Designing a minibinder against a bacterial four helix bundle protein

A binding site made largely of helices poses a problem of fit and of mixed chemistry. This one, on a bacterial four helix bundle protein, sets phenylalanines and isoleucines among charged and polar side chains, so a partner has to cover the greasy surface without stranding the polar groups away from water. Our candidate is a helical minibinder of 91 residues. Every structure and outcome here is computed, and none has been confirmed by experiment.

The target sequence: MSIFGQNIQDKCMHFAVRIVNLCHFLTEEKHEFNISNQVFRSGTSIGANIAEAQCAISKKDFINKVYIALKENNETIYWLELLYKTHYIVKKQYDSIYTDADELRRLLVSITKTARKNEENNCSIAENK

The starting binder: SLLEEVYKLYVEVMFAQDDLKKISPKAAEELKGSVEKISAQGDNVGKALMKLEKGELSEKEKKELLKDIKEFKSGLKALMEEVKKEIKAAQ

Predicted starting complex, target first:
């Protein structure tokens, strides 16, 4: 696997580090512990699922792990918006983290769309036999 | 975007290579040189993307990265066609 293939995992790790730092800010500066716990779990789970995808035993297993990462990414975006709308983070913080989250989401969506289309076609062919 | 397209294509090529290896390990070995060339292009792009994430690229270097990404994409497309041809020939 080339360094390019590793690059998605690195993007996920960078994002996870940003989430951890955000959660330190939320707990230490804002004394917010509820949303912080939620965004910590979902934001760090993106990379964990992508790391598991690298060890996938099948194409279907790989697709499933990327899809789970995508679900965690969407949940993380929800928590970030909630933090912004409840004034725990300011617009500059929100825009910066959201940009990273959304970039990652688009990459994951692109991967899952191609993989799902191929999977659907294969199932249709098998059923017609 | 260009980078989204390249990630998508990269994953597709990886799956196609896995399929070829299962169908004809000999044909997969014959493409080893082509795979290594494309992997090297991917390594160069991947390293530059890491620097871009850290804000370590000049405007000139960003232009070179864009050129390198386009070349990598072209290489991935060519490799995909080679892999597809070998899969068809092996079936």
């Amino acid at each position: 696997m080339s360094i390019f293939g590793q690059n998605i995992q690195d993007k996920c790790m960078h994002f996870a580090v940003r989430i951890v730092n955000l959660c330190h800010f939320l707990t230490e500066e804002k004394h917010e512990f509820n949303i912080s716990n939620q965004v910590f779990r979902s934001g760090t789970s993106i990379g964990a699922n992508i790391a598991e995808a690298q060890c996938a035993i099948s194409k279907k297993d790989f697709i499933n792990k990327v899809y789970i990462a995508l679900k965690e990414n969407n949940e993380t975006i929800y928590w970030l918006e909630l933090l912004y709308k409840t004034h725990y983070i300011v617009k500059k913080q929100y825009d910066s983290i959201y940009t990273d989250a959304d970039e990652l989401r688009r990459l994951l969506v692109s991967i899952t769309k191609t993989a799902r289309k191929n999977e659907e076609n294969n199932c249709s062919i098998a059923e017609n036999k | 975007s260009l980078l989204e397209e390249v990630y998508k294509l990269y994953v597709e090529v990886m799956f196609a290579q896995d399929d070829l290896k299962k169908i004809s390990p000999k044909a997969a070995e014959e493409l080893k040189g082509s795979v290594e060339k494309i992997s090297a292009q991917g390594d160069n792009v991947g390293k530059a993307l890491m620097k871009l994430e850290k804000g370590e690229l000049s405007e000139k270097e960003k232009k070179e990265l864009l050129k390198d990404i386009k070349e990598f994409k072209s290489g991935l497309k060519a490799l995909m066609e080679e892999v597809k041809k070998e899969i068809k020939a092996a079936q």

Each trial makes one mutation in the binder and compares it with the baseline, the best design up to that point.

Trial 1 is Y to S at position 7, in helix 1. The tyrosine lies against the target's F4, I8 and L107 and hydrogen bonds to its N7. As I read the prediction, this is a loss for binding. The variant cannot be placed on the target with confidence, which suggests that the starting pose leans on this ring.

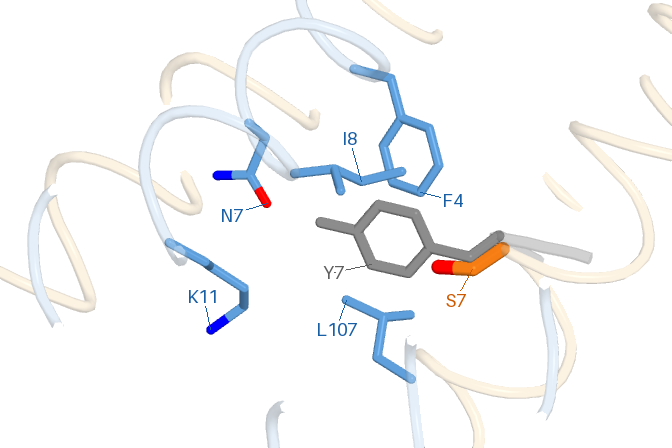
Y to S at position 7, with the old side chain gray, the new one orange, and target residues F4, N7, I8, K11 and L107 blue. Each close-up shows one of several predicted models, with close polar atoms joined by dashes; the discussion ignores those that don't recur across predictions.

Trial 2 is K to L at position 47, in helix 2, where the lysine rests on target I3. The model predicts essentially unaltered binding, so the baseline stays. Leucine touches I3 too, and probably just replaces the hydrocarbon stem of the lysine.

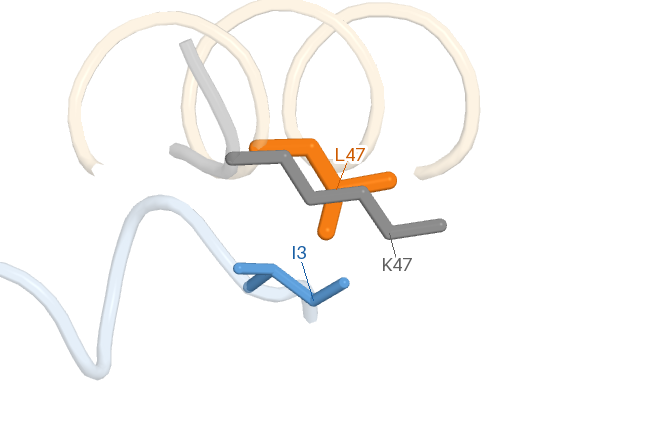
K to L at position 47, with target I3.

Trial 3 is E to S at position 12, a helix 1 glutamate that contacts target T114. If tested, it should come out behind the baseline. No reliable pose emerges, perhaps because serine is too short to reach T114 or is less comfortable in a helix.

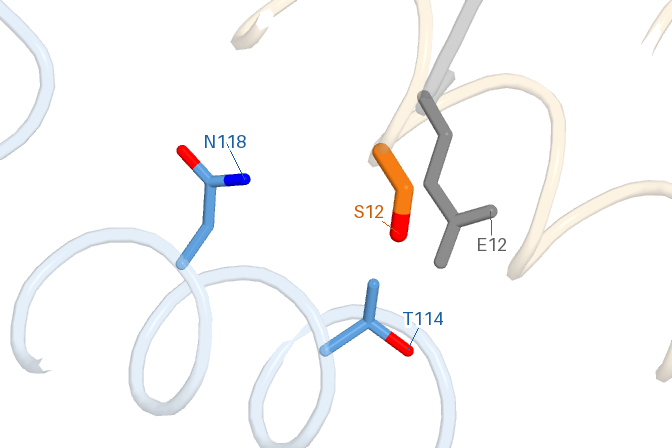
E to S at position 12, with target T114 and N118.

Trial 4 is G to Y at position 42, where helix 2 just grazes target I3 and F4. I read this as a predicted loss for binding. The placement becomes uncertain, and I suspect there is too little room here for a large ring.

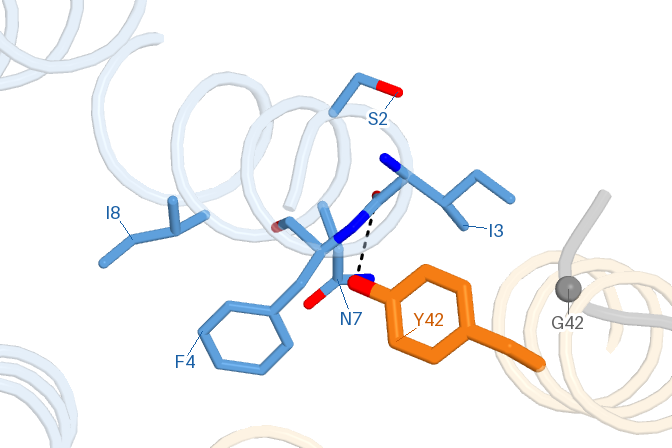
G to Y at position 42, with target S2, I3, F4, N7 and I8.

Trial 5 is D to I at position 43. This helix 2 aspartate touches target I3 and hydrogen bonds to its backbone. Modelled binding is impaired, with no well-defined complex. An isoleucine side chain cannot make that bond, which may help hold the target's N-terminal end in place.

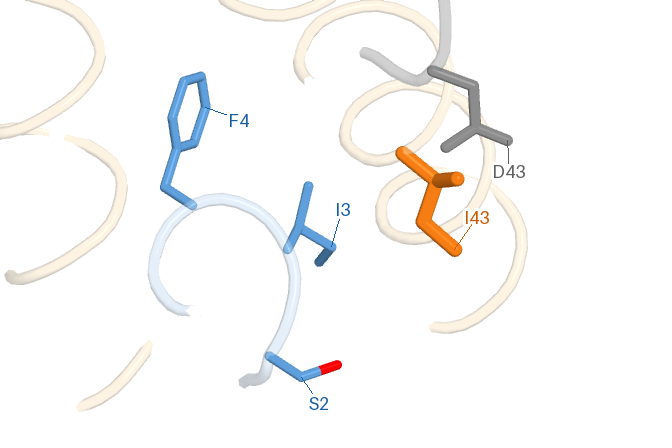
D to I at position 43, with target S2, I3 and F4.

Trial 6 is F to M at position 72, in helix 3, whose ring meets target F4. The variant is expected to trail the baseline. Its pose is unresolved, but a flexible methionine plausibly supports F4 less well than a flat, rigid ring does.

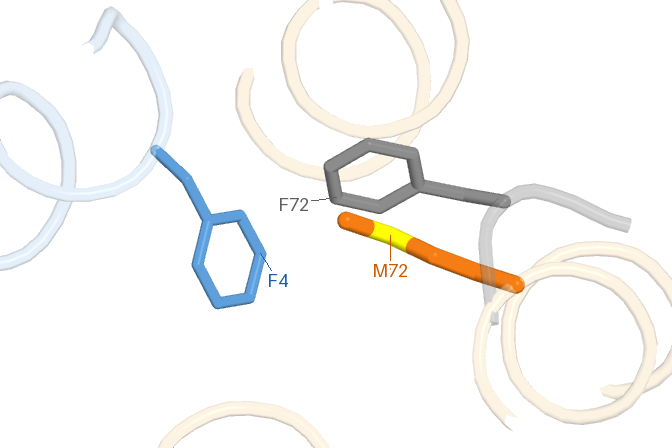
F to M at position 72, with target F4.

Trial 7 is F to D at position 15, a helix 1 ring set against target K59 and F62. To my eye, the prediction is a loss for binding. There is no trustworthy pose to inspect. Aspartate could in principle pair with K59, but that apparently does not make up for the missing hydrophobic surface.

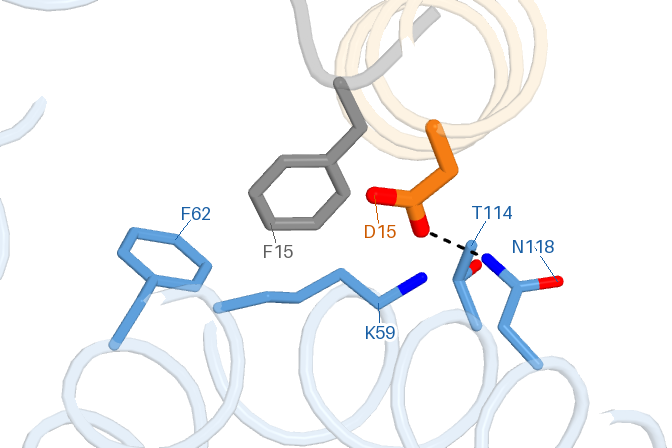
F to D at position 15, with target K59, F62, T114 and N118.

Trial 8 is E to I at position 53, where helix 2 forms a salt bridge with target K11. The calculation gives weaker binding and no dependable placement. The likely cost is that K11 loses its charged partner.

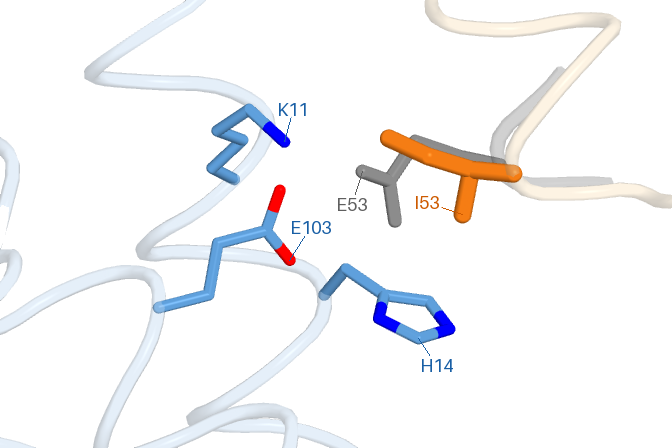
E to I at position 53, the variant laid onto the earlier design's pose, with target K11, H14 and E103.

Trial 9 is K to M at position 47, again replacing the lysine that lies on target I3. In a test, it should come out about level with the baseline, which remains the starting design. Methionine keeps the I3 contact, and the backbone of binder G46 picks up a hydrogen bond to target N7 without evident benefit. As with leucine, the charge seems dispensable.

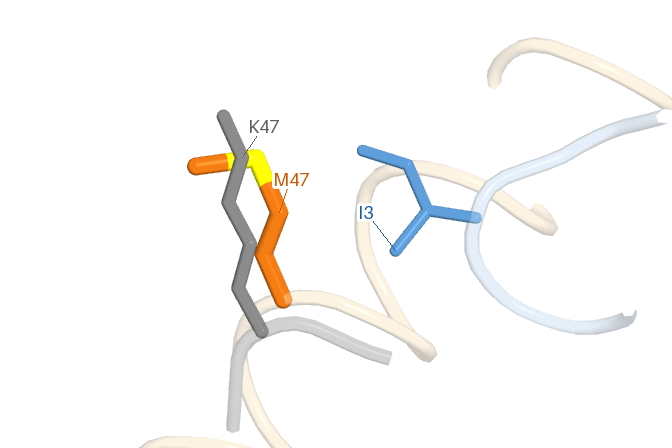
K to M at position 47, with target I3.

Trial 10 is M to R at position 50, a helix 2 methionine resting against target D10. I see a predicted gain for binding, and R50 joins the baseline. The arginine forms a salt bridge with D10, hydrogen bonds to target Q6 and touches target I3. Backbone hydrogen bonds also appear from binder E4 to target S110 and from binder G46 to target N7, while binder Y7 lets go of target I8. The simplest inference is that an acidic spot is better served by a long cation than by a nonpolar neighbor.

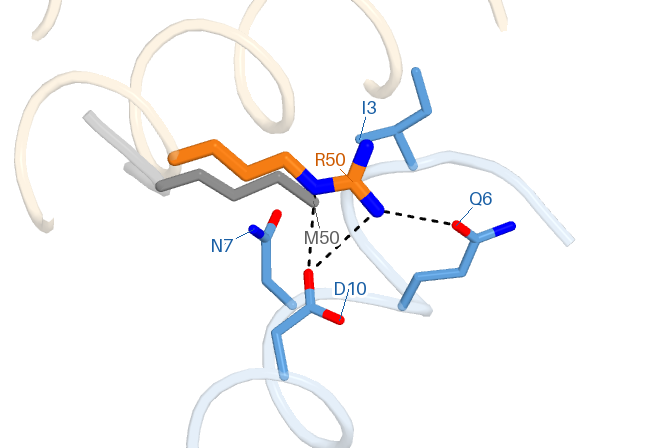
M to R at position 50, with target I3, Q6, N7 and D10.

Trial 11 is Y to S at position 7 on the R50 baseline, where the tyrosine contacts target F4 and L107. Modelled binding is severely impaired. No convincing complex forms, so this arrangement also appears to depend on the ring spanning those two residues.

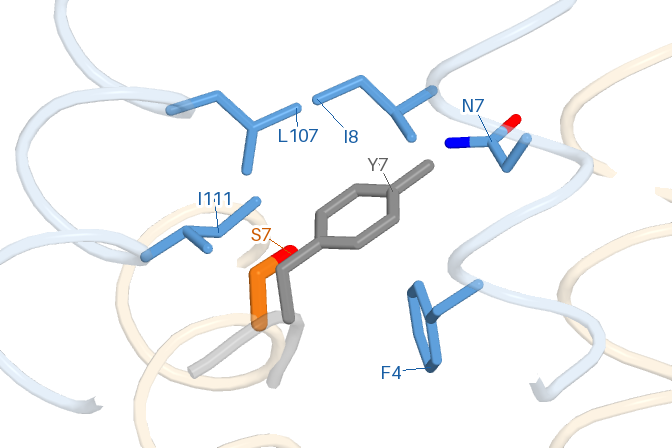
Y to S at position 7, with target F4, N7, I8, L107 and I111.

Trial 12 is F to K at position 15, whose ring now touches target K59, F62, A115 and N118. If tested, it should fall far behind the baseline. The pose is uncertain, though lysine would bring a like charge toward K59. Since aspartate also fares poorly, the shared problem is probably putting a charge where a hydrophobic ring was.

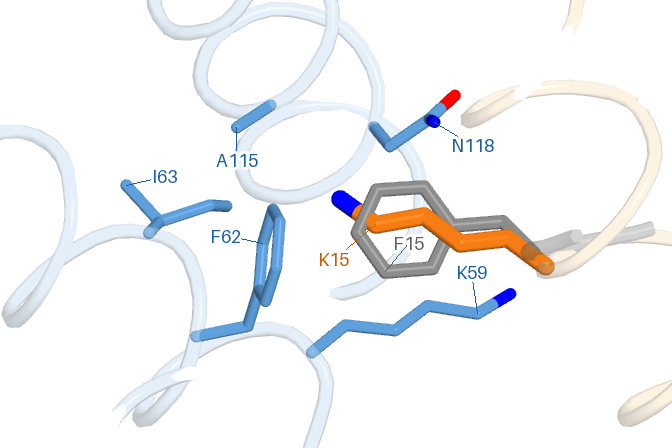
F to K at position 15, the variant laid onto the earlier design's pose, with target K59, F62, I63, A115 and N118.

Trial 13 is F to I at position 72, the helix 3 contact with target F4. I take this as a large predicted loss. The model cannot settle on a placement. Together with methionine, this suggests that hydrophobicity alone is insufficient and that the ring's shape or reach matters.

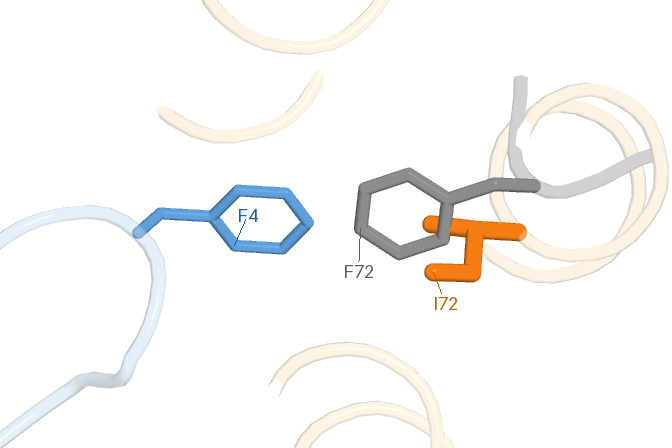
F to I at position 72, with target F4.

Trial 14 is L to Y at position 49, a helix 2 leucine tucked against target F4 and N7. Computed binding is weaker, and the complex is poorly defined. The bulkier tyrosine may not fit the space that leucine fills.

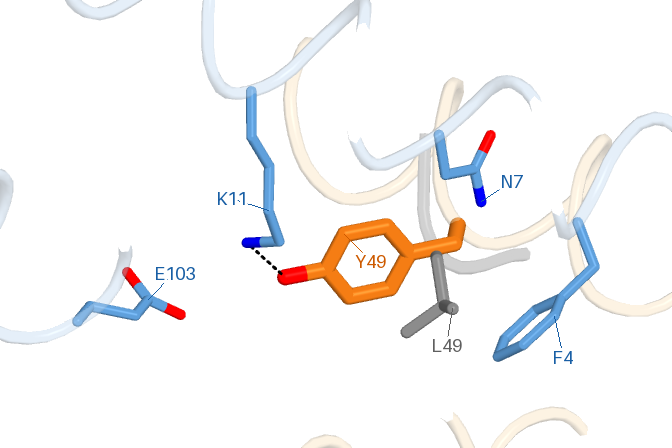
L to Y at position 49, with target F4, N7, K11 and E103.

Trial 15 is A to L at position 16, a helix 1 alanine with no consistent contact to the target. Put to the test, it should come out ahead of the baseline, and L16 is carried forward with R50. Leucine has no regular partner on the target either, but the pose shifts. Binder Y7 leaves target F4 and gains packing with N7, I8 and I111, while binder E4 comes off target R106 and L107. The effect looks indirect, perhaps through the packing of the binder's own helices, and the contacts alone do not explain it.

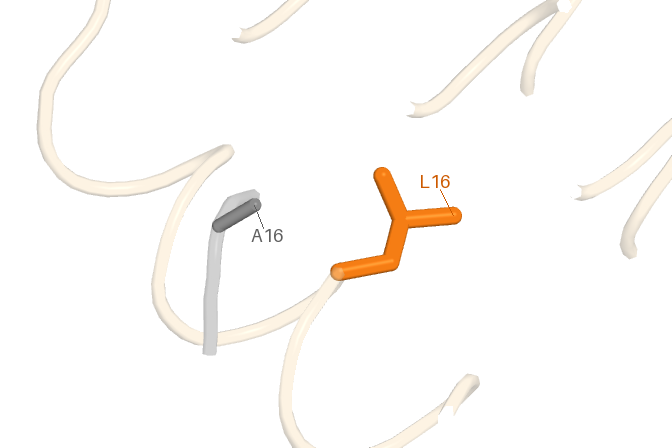
A to L at position 16, the old binder laid onto the new pose, with no target residue near enough to draw.

Trial 16 is F to G at position 72, where the ring still meets target F4. My reading is a predicted loss for binding. Glycine makes no lasting target contact, and although binder D43 gains one with target I3, binder Y10 loses target I8, F62 and I111. The phenylalanine may therefore brace the wider interface as well as touching F4, which would fit all three replacements.

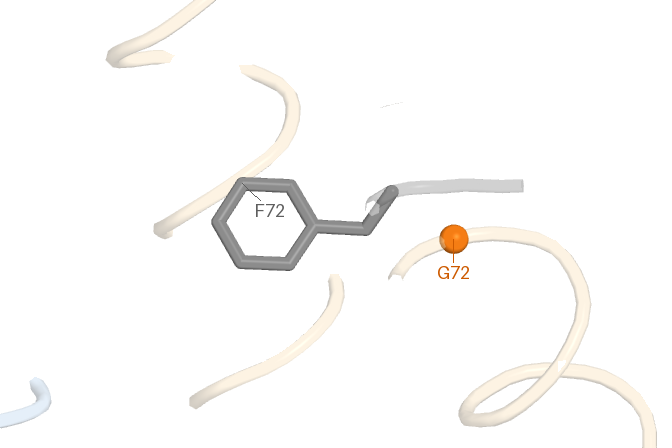
F to G at position 72, the old binder laid onto the new pose, with no target residue near enough to draw.

Trial 17 is L to M at position 49, which in the shifted pose only brushes target N7. The model reports impaired binding. Methionine brushes N7 in the same way, but other contacts move. Binder L3 reaches target E103, binder E4 meets target S110, and binder Y7 hydrogen bonds to the backbone of target I8, while binder Y10 again loses target I8, F62 and I111. With tyrosine also disfavored, I infer that leucine's shape helps seat the binder.

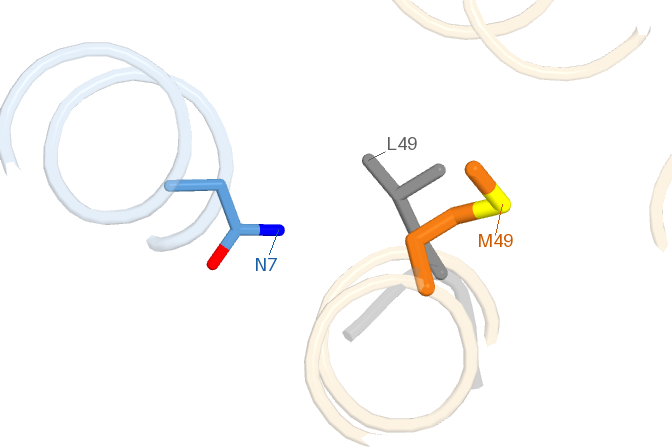
L to M at position 49, with target N7.

Trial 18 is Y to S at position 7 on the baseline carrying L16 and R50, where the tyrosine contacts target N7, I8, L107 and I111. If tested, it should come out far ahead of the baseline, and S7 is kept. Serine hydrogen bonds to target S110 and sits against S110 and I111. Binder L3, V11 and D18 gain contacts with target R106, N118 and S58 respectively, while binder V6 loses target F4 and binder K8 loses target T114.

This same mutation is a predicted loss on both earlier baselines, where the tyrosine touches target F4. After the shift that accompanies L16, it no longer does. Plausibly the ring has become dispensable, and a small polar side chain lets helix 1 settle more closely along the target.

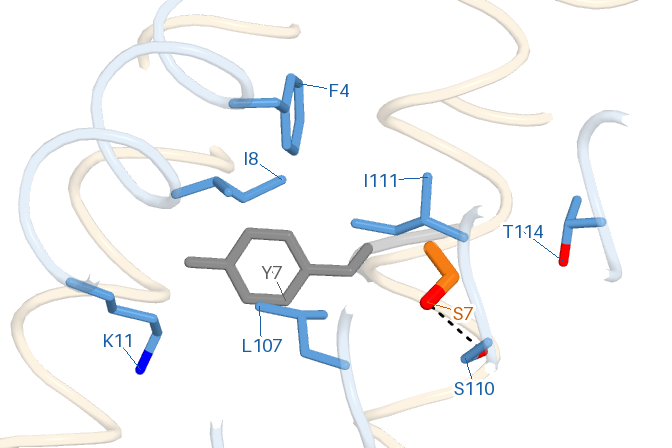
Y to S at position 7, with target F4, I8, K11, L107, S110, I111 and T114.

Trial 19 is R to Y at position 50, where the arginine now hydrogen bonds to target N7 and pairs with target D10. I read the prediction as a loss for binding, so arginine stays. Tyrosine lies against N7 but makes neither polar interaction. Like the original methionine, it offers D10 no countercharge, which is probably the cost.

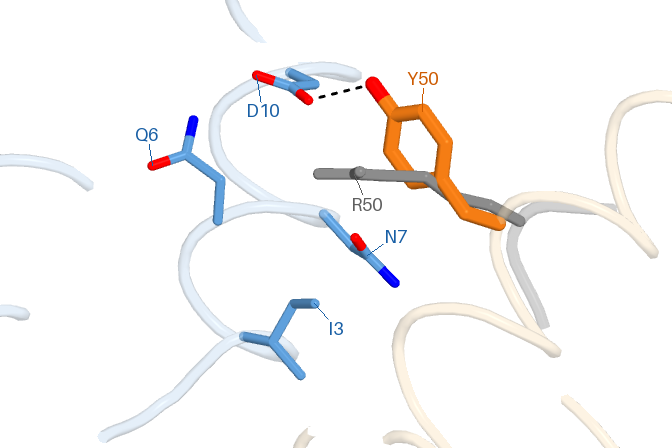
R to Y at position 50, with target I3, Q6, N7 and D10.

The best design overall is that of trial 18, combining Y to S at position 7, A to L at position 16 and M to R at position 50. It is predicted to bind far better than the start, and its interface is modelled with confidence.

Its sequence: SLLEEVSKLYVEVMFLQDDLKKISPKAAEELKGSVEKISAQGDNVGKALRKLEKGELSEKEKKELLKDIKEFKSGLKALMEEVKKEIKAAQ

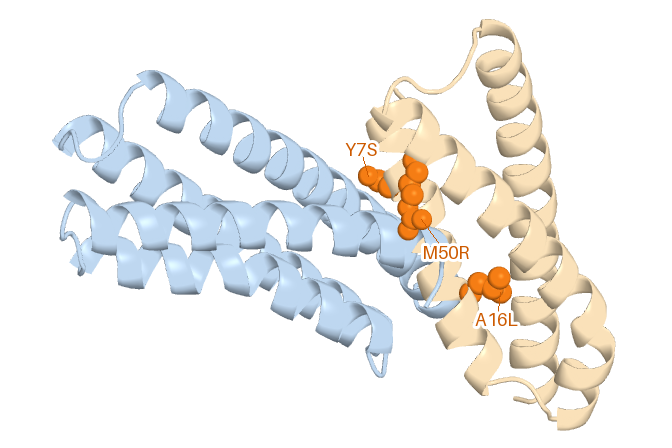
The whole final complex, with the target pale blue, the binder pale orange and the side chains that differ from the start as orange spheres.

For this target, the predictions favor a hydrophobic stripe along binder helix 1. Y10 spans the target's F4, G5, I8, F62 and I111 and hydrogen bonds to its Q54, binder V11 covers target I111, T114, A115 and N118, and binder M14 and F15 meet target F62. The target's F4 needs nonpolar company too, supplied by binder L9, V13, V45 and F72. Among the residues tried, phenylalanine is preferred at positions 15 and 72, and leucine at 49.

Around that core, the predictions favor complementary charges: binder R50 for target D10, binder E53 for target K11 and, though untested by mutation, binder D18 and D19 for target K59. Position 47 accepts lysine, leucine or methionine about equally. Leucine is favored at 16, and with it a small hydrogen-bonding serine at 7, facing target S110. The predictions argue against that serine in designs without L16, and against a charge at 15, a bulky ring at 42, serine at 12, and isoleucine in place of the acids at 43 and 53.